# Reading the interface of an endoglucanase A minibinder

The target is the CBM2 domain of endoglucanase A from Clostridium longisporum.

Target sequence: TTTPTDNEKISITSKINDWGGAYQADFTLKNNTSSDINNWSFKIKKNDIVFTNYWDVKITEENGYYVVTPQAWKTTILANSSIVISIQGTGKVISNFEYKFD

Starting binder: SMLPIDVFKKMSEAPEEEKEATAEELIEEVKREAKENPEHADVFNLIVENLKEFRAYLRKKNS

Predicted starting complex, target first:
């Protein structure tokens, strides 16, 4: 009960900027622990989401989820700190992303 | 004018040996777009920060 799970270690929030026909989703990943996190990952339920462009991450698909992992320069979230990753997409804009940490 | 979606595409298309110079050039172009398109400045400014992080990584790797 004293050690947080992976989904309690990192909080994820999102902000969408939609300019018609395309959008950018900016995900803020906060490390809620007192230790640096290296090589984080998370999943986003795919639904009807189409991600097209991104730089700081790699995205693959697995069992109906997008699997988001960091590029070499973005692997670390310092203790009690946040990073922001930006992912661009097309089609229907969604703001209620469903995250998973398995 | 440049669309935000084009920035990451241009970075991807640059040859590896030109990635640092391309990032430097794009940082300045995107800063200009942020100033000229204030309604989308937040998007462009985040892209600038991402490119600066990548540039710093290349500078450290190549030093």
């Amino acid at each position: 009960t004293t050690t947080p799970t992976d989904n309690e270690k990192i909080s994820i929030t999102s902000k969408i900027n939609d300019w018609g026909g395309a959008y950018q989703a900016d995900f803020t990943l906060k490390n809620n622990t007192s230790s640096d996190i290296n090589n984080w990952s998370f999943k986003i339920k795919k639904n009807d989401i189409v991600f097209t462009n991104y730089w700081d991450v790699k995205i693959t698909e697995e069992n109906g989820y997008y699997v988001v992992t960091p590029q070499a320069w973005k692997t670390t979230i310092l203790a009690n700190s946040s990073i922001v990753i930006s992912i661009q997409g097309t089609g229907k804009v969604i703001s209620n992303f469903e995250y998973k940490f398995d | 004018s440049m669309l935000p979606i084009d920035v990451f595409k241009k970075m991807s298309e640059a040859p590896e040996e030109e990635k640092e110079a391309t990032a430097e050039e794009l940082i300045e172009e995107v800063k200009r777009e942020a100033k000229e398109n204030p309604e989308h400045a937040d998007v462009f400014n985040l892209i600038v920060e991402n490119l600066k992080e990548f540039r710093a990584y290349l500078r450290k790797k190549n030093s």

Every structure and outcome here comes from prediction, not from measurement.

## I5K, F8E and I47T

Q: In the binder's first helix, Ile5 and Phe8 lie against target Asn53 and Gln88, with Phe8 also meeting target Tyr54 and Trp55. Binder Ile47, in the third helix, grazes target Gln24 and Gln88. What happens with I5K, F8E and I47T?

A: The variant scores far below the starting design, which remains the current lead. No reliable binding pose emerges. Putting charges at hydrophobic contacts may be costly, though no single replacement can be blamed.

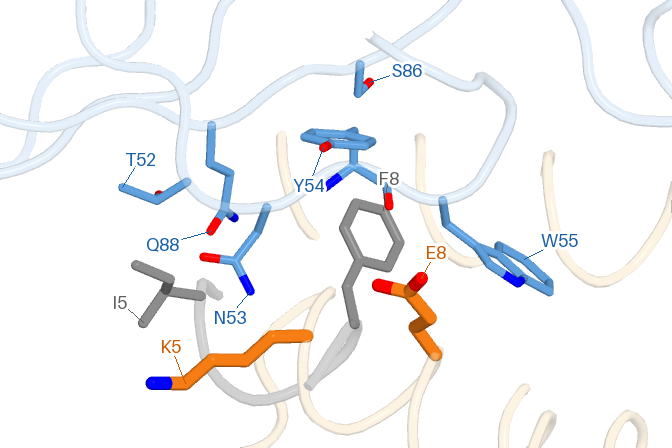
F8E and I5K near target Asn53, Trp55 and Gln88, with old side chains gray, new ones orange and target residues blue. In every panel, a dashed line is a polar contact in that particular model; the discussion ignores those that don't recur across predictions.

## F8Y, N50H and F54Y

Q: On the binder's third helix, Asn50 hydrogen-bonds to target Asp56, and Phe54 rests on target Trp55 and Trp73. How do N50H and F54Y fare alongside F8Y?

A: The calculation favors them, making this the current lead. Binder His50 hydrogen-bonds to target Ser86 as well as Asp56, and both tyrosines keep their aromatic partners. Added polar bonding with preserved ring packing may explain the joint gain.

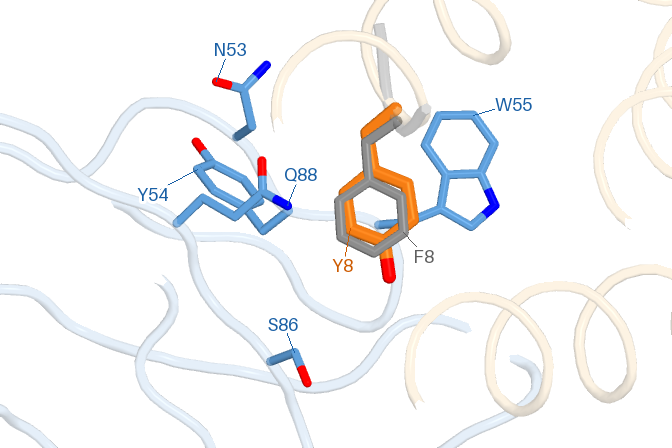
F8Y beside target Asn53, Tyr54 and Trp55.

## Y8W, V43Y and I47N

Q: Binder Tyr8 contacts target Asn53, Tyr54 and Trp55, while Val43, on the third helix, meets target Asn17, Trp19 and Gln24. What if Y8W and V43Y enlarge both, and I47N turns a glancing contact polar?

A: Predicted affinity is lower. Binder Tyr43 hydrogen-bonds to the target backbone and Asn47 to target Gln24, but Trp8 loses target Asn53 and Tyr54. The new bonds may not repay the altered packing.

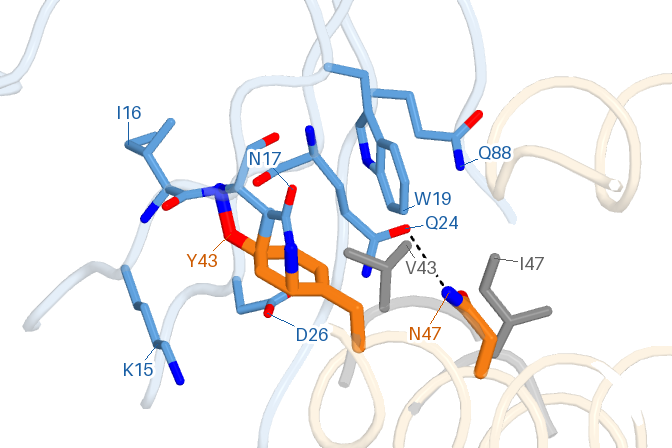
V43Y and I47N near target Ile16, Asn17, Trp19 and Gln24.

## P4L

Q: Pro4, in the binder's first helix, sits against target Trp19 and makes a backbone hydrogen bond to target Gln88. What does P4L do?

A: It scores about level with the current lead and is not kept. Despite shifts elsewhere, leucine preserves both interactions, suggesting that either nonpolar side chain serves.

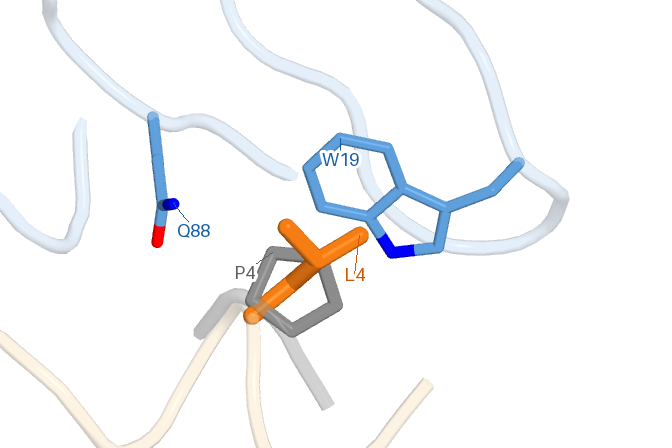
P4L beside target Trp19 and Gln88.

## H50K

Q: Binder His50 hydrogen-bonds to target Asp56 and Ser86. What follows when H50K puts a positive charge there?

A: The replacement is predicted to weaken binding. Lysine forms a salt bridge with target Asp56 and bonds to the backbone of target Val84, but loses the Ser86 hydrogen bond and lies near target Lys74. That loss and the neighboring like charge may outweigh the gains.

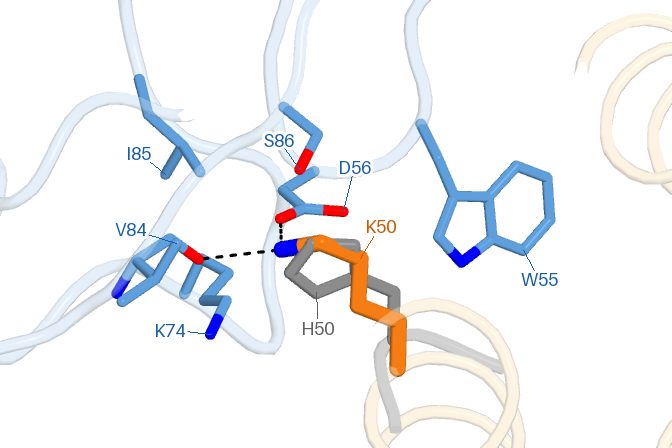
H50K among target Asp56, Lys74, Val84 and Ser86.

## H50R

Q: Starting from the same histidine, bonded to target Asp56 and Ser86, how does H50R compare?

A: It scores above the current lead and takes its place. Binder Arg50 forms salt bridges with both target Asp26 and Asp56 and lies along target Val84 and Ser86. Target Lys74 is still close, so the advantage probably comes from the broad guanidinium group spanning both acids.

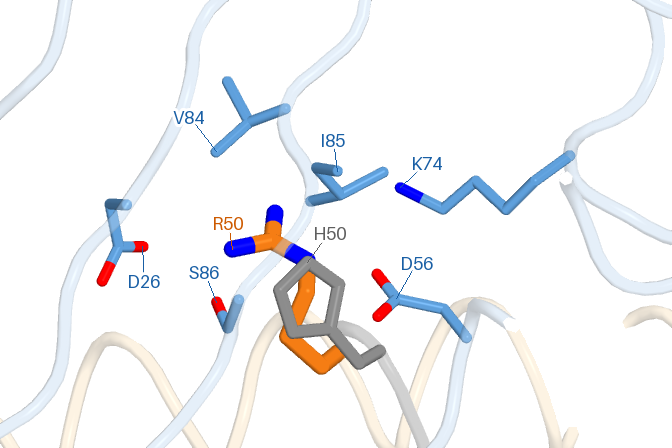
H50R with target Asp26, Asp56, Lys74 and Ser86.

## M11I

Q: Met11, on the binder's first helix, leans on target Trp55. Does the branched side chain of M11I matter?

A: The calculation sees little difference, so methionine stays. Isoleucine reaches the same ring, which apparently accepts either hydrophobic partner.

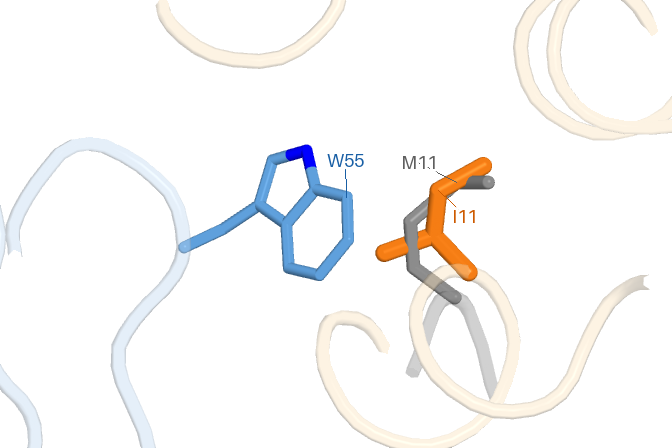
M11I beside target Trp55.

## H40Q

Q: His40, in a binder loop, touches target Trp19. What is the effect of H40Q?

A: Predicted affinity is essentially unchanged, and histidine is retained. Glutamine also rests on that tryptophan, so a ring seems unnecessary here.

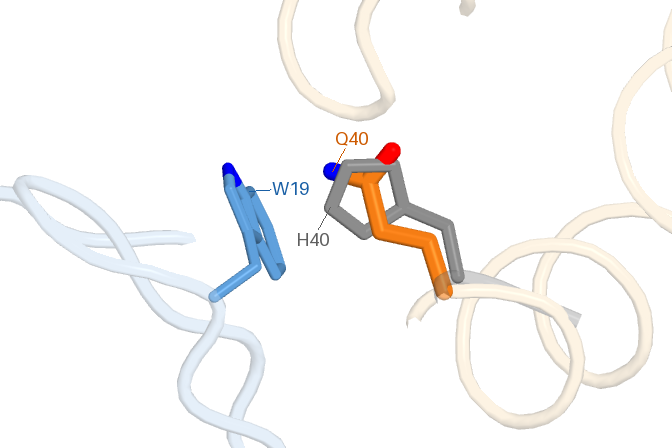
H40Q beside target Trp19.

## Y8S, D42T and R50H

Q: Binder Tyr8 now contacts target Tyr54, Trp55 and Gln88. On the third helix, Asp42 brushes target Asn17 and Arg50 bridges the target aspartates. What comes of Y8S, D42T and R50H?

A: The calculation strongly disfavors the combination. Binder Ser8 meets only target Asn53, and Thr42 grazes target Lys15. His50 contacts target Trp55 and Ser86 but makes no salt bridge. Lost aromatic packing and charge pairing plausibly both contribute.

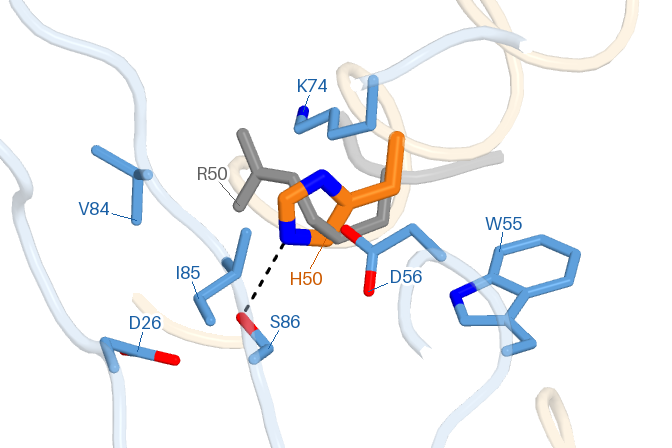
R50H near target Asp26, Trp55, Asp56 and Ser86.

## V43Y, R50H and Y57L

Q: Tyr57, on the binder's third helix, lies against target Ala72 and Trp73. Suppose Y57L accompanies V43Y, beside target Trp19, and R50H, at the aspartates. Where does this variant land?

A: Far below the current lead. The model cannot place it with confidence, so its contacts are unknown. Changing several interface positions along one helix may undermine its fit.

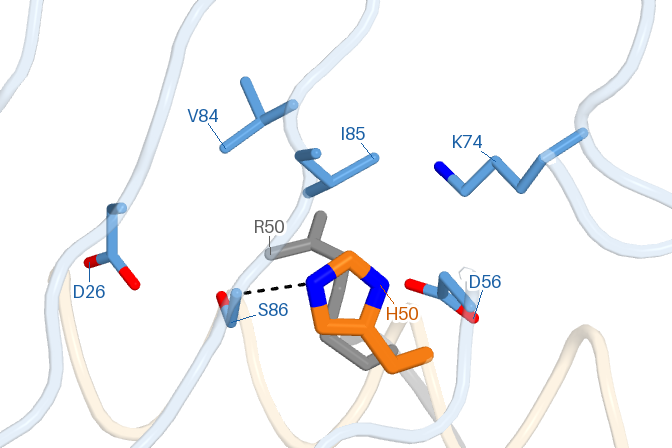
R50H with target Asp26, Asp56 and Ser86.

## K9P

Q: Lys9, in the binder's first helix, only skims target Asn53. What should we expect from K9P?

A: It is predicted to strengthen binding, and the variant becomes the current lead. Proline hardly touches that asparagine either. Elsewhere, binder Ile5 gains target Trp19 and binder Tyr8 loses target Gln88. These contacts do not clearly explain the result, though proline, which often bends helices, might reposition this one.

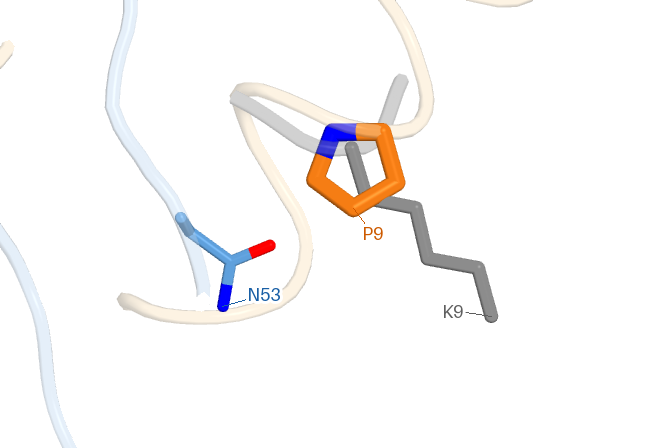
K9P near target Asn53.

## P9K, H40Q and Y54F

Q: Binder Pro9 skims target Asn53, His40 touches target Trp19, and binder Tyr54 rests on target Trp55 and Trp73. How do P9K, H40Q and Y54F perform together?

A: They are expected to hurt. Binder Lys9 stays peripheral, Gln40 only brushes its tryptophan, and Phe54 keeps both partners. Undoing the favorable proline could account for the drop, leaving the other replacements' roles uncertain.

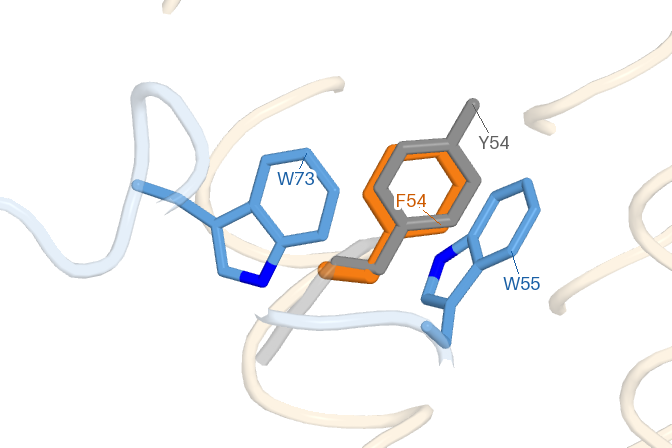
Binder Y54F beside target Trp55 and Trp73.

## I47Y, R50K and Y54F

Q: Binder Ile47 grazes target Gln24 and Gln88, Arg50 pairs with both target aspartates, and binder Tyr54 meets target Trp55 and Trp73. What about I47Y, R50K and Y54F?

A: Predicted affinity is much lower. Binder Tyr47 hydrogen-bonds to both glutamines and Phe54 keeps its packing, but Lys50 misses target Asp26, and Pro4 loses its backbone bond to target Gln88. The missing salt bridge is a likely contributor, and the bulky tyrosine may displace its neighbors.

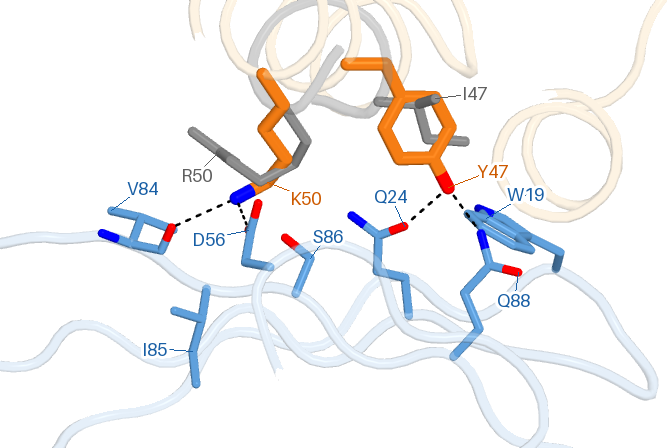
R50K and I47Y near target Gln24, Asp56 and Gln88.

## P9K, H40Y and Y54F

Q: H40Y places a larger ring where binder His40 meets target Trp19. How does it fare with P9K, near target Asn53, and Y54F, at target Trp55 and Trp73?

A: The variant is disfavored by the calculation. Binder Tyr40 and Phe54 keep those tryptophan contacts, and Lys9 remains marginal. The contacts explain little, and losing the proline is again a reasonable suspect.

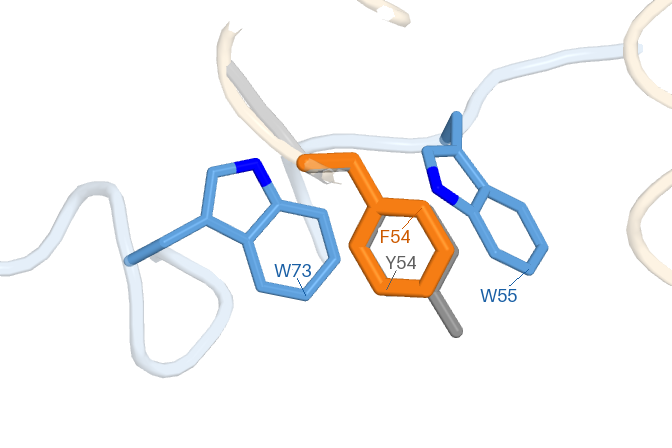
Binder Y54F with target Trp55 and Trp73.

## I5N, R50K and Y57I

Q: Binder Ile5 touches target Trp19, Arg50 spans target Asp26 and Asp56, and Tyr57 covers target Ala72 and Trp73. What do I5N, R50K and Y57I bring?

A: They are predicted to weaken binding greatly. Binder Asn5 adds a hydrogen bond to target Trp19, but Lys50 loses target Asp26 and Ile57 loses target Ala72. Binder Tyr54 also leaves both its tryptophans, suggesting that the third helix sits less snugly.

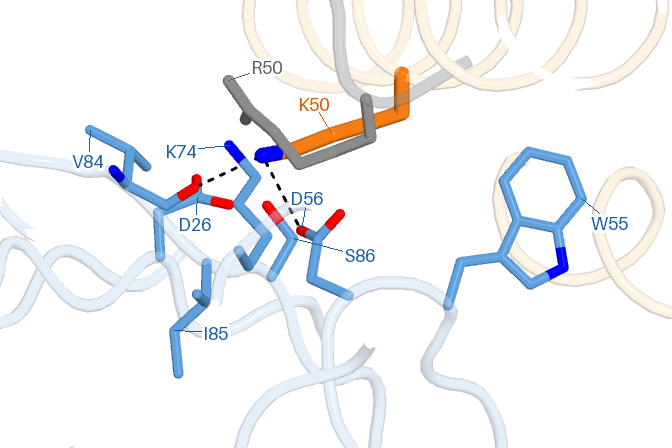
R50K among target Asp26, Trp55, Asp56 and Lys74.

## What this target wants from a binder

The best design carries F8Y, K9P, N50R and F54Y. It scores far above the start, with a confidently predicted interface.

Final binder: SMLPIDVYPKMSEAPEEEKEATAEELIEEVKREAKENPEHADVFNLIVERLKEYRAYLRKKNS

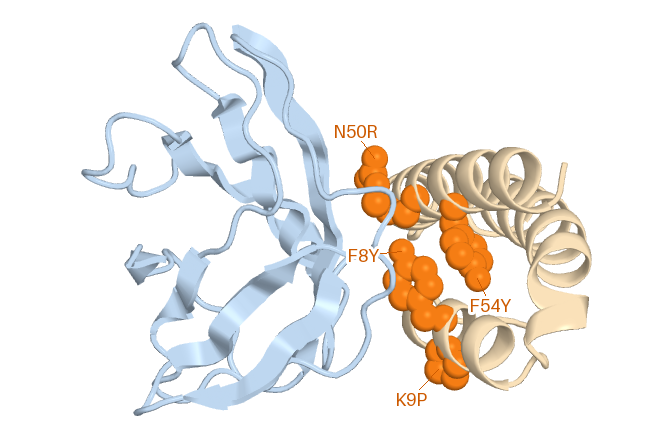
The final complex, with the target pale blue, the binder pale orange and side chains that differ from the start as orange spheres.

The predictions favor arginine at binder position 50, where it reaches target Asp26 and Asp56 together. Positive charge alone seems insufficient, since lysine scores below histidine. They also favor proline at position 9, for reasons the contacts leave open.

The favored designs place aromatic rings at binder positions 8, 54 and 57, across the target loops bearing Trp55 and Trp73. Tyrosine fills each in the best design, although none is tested alone. Around target Trp19, binder Pro4, Ile5 and Val43 supply nonpolar packing. Leucine at position 4, isoleucine at 11 and glutamine at 40 are each tolerated.

The predictions argue against combinations that put charges at binder positions 5 and 8, strip the rings from 8 or 57, enlarge Val43 or give up Arg50. Extra hydrogen bonds from positions 5, 43 or 47 do not rescue variants that sacrifice packing or the paired salt bridges.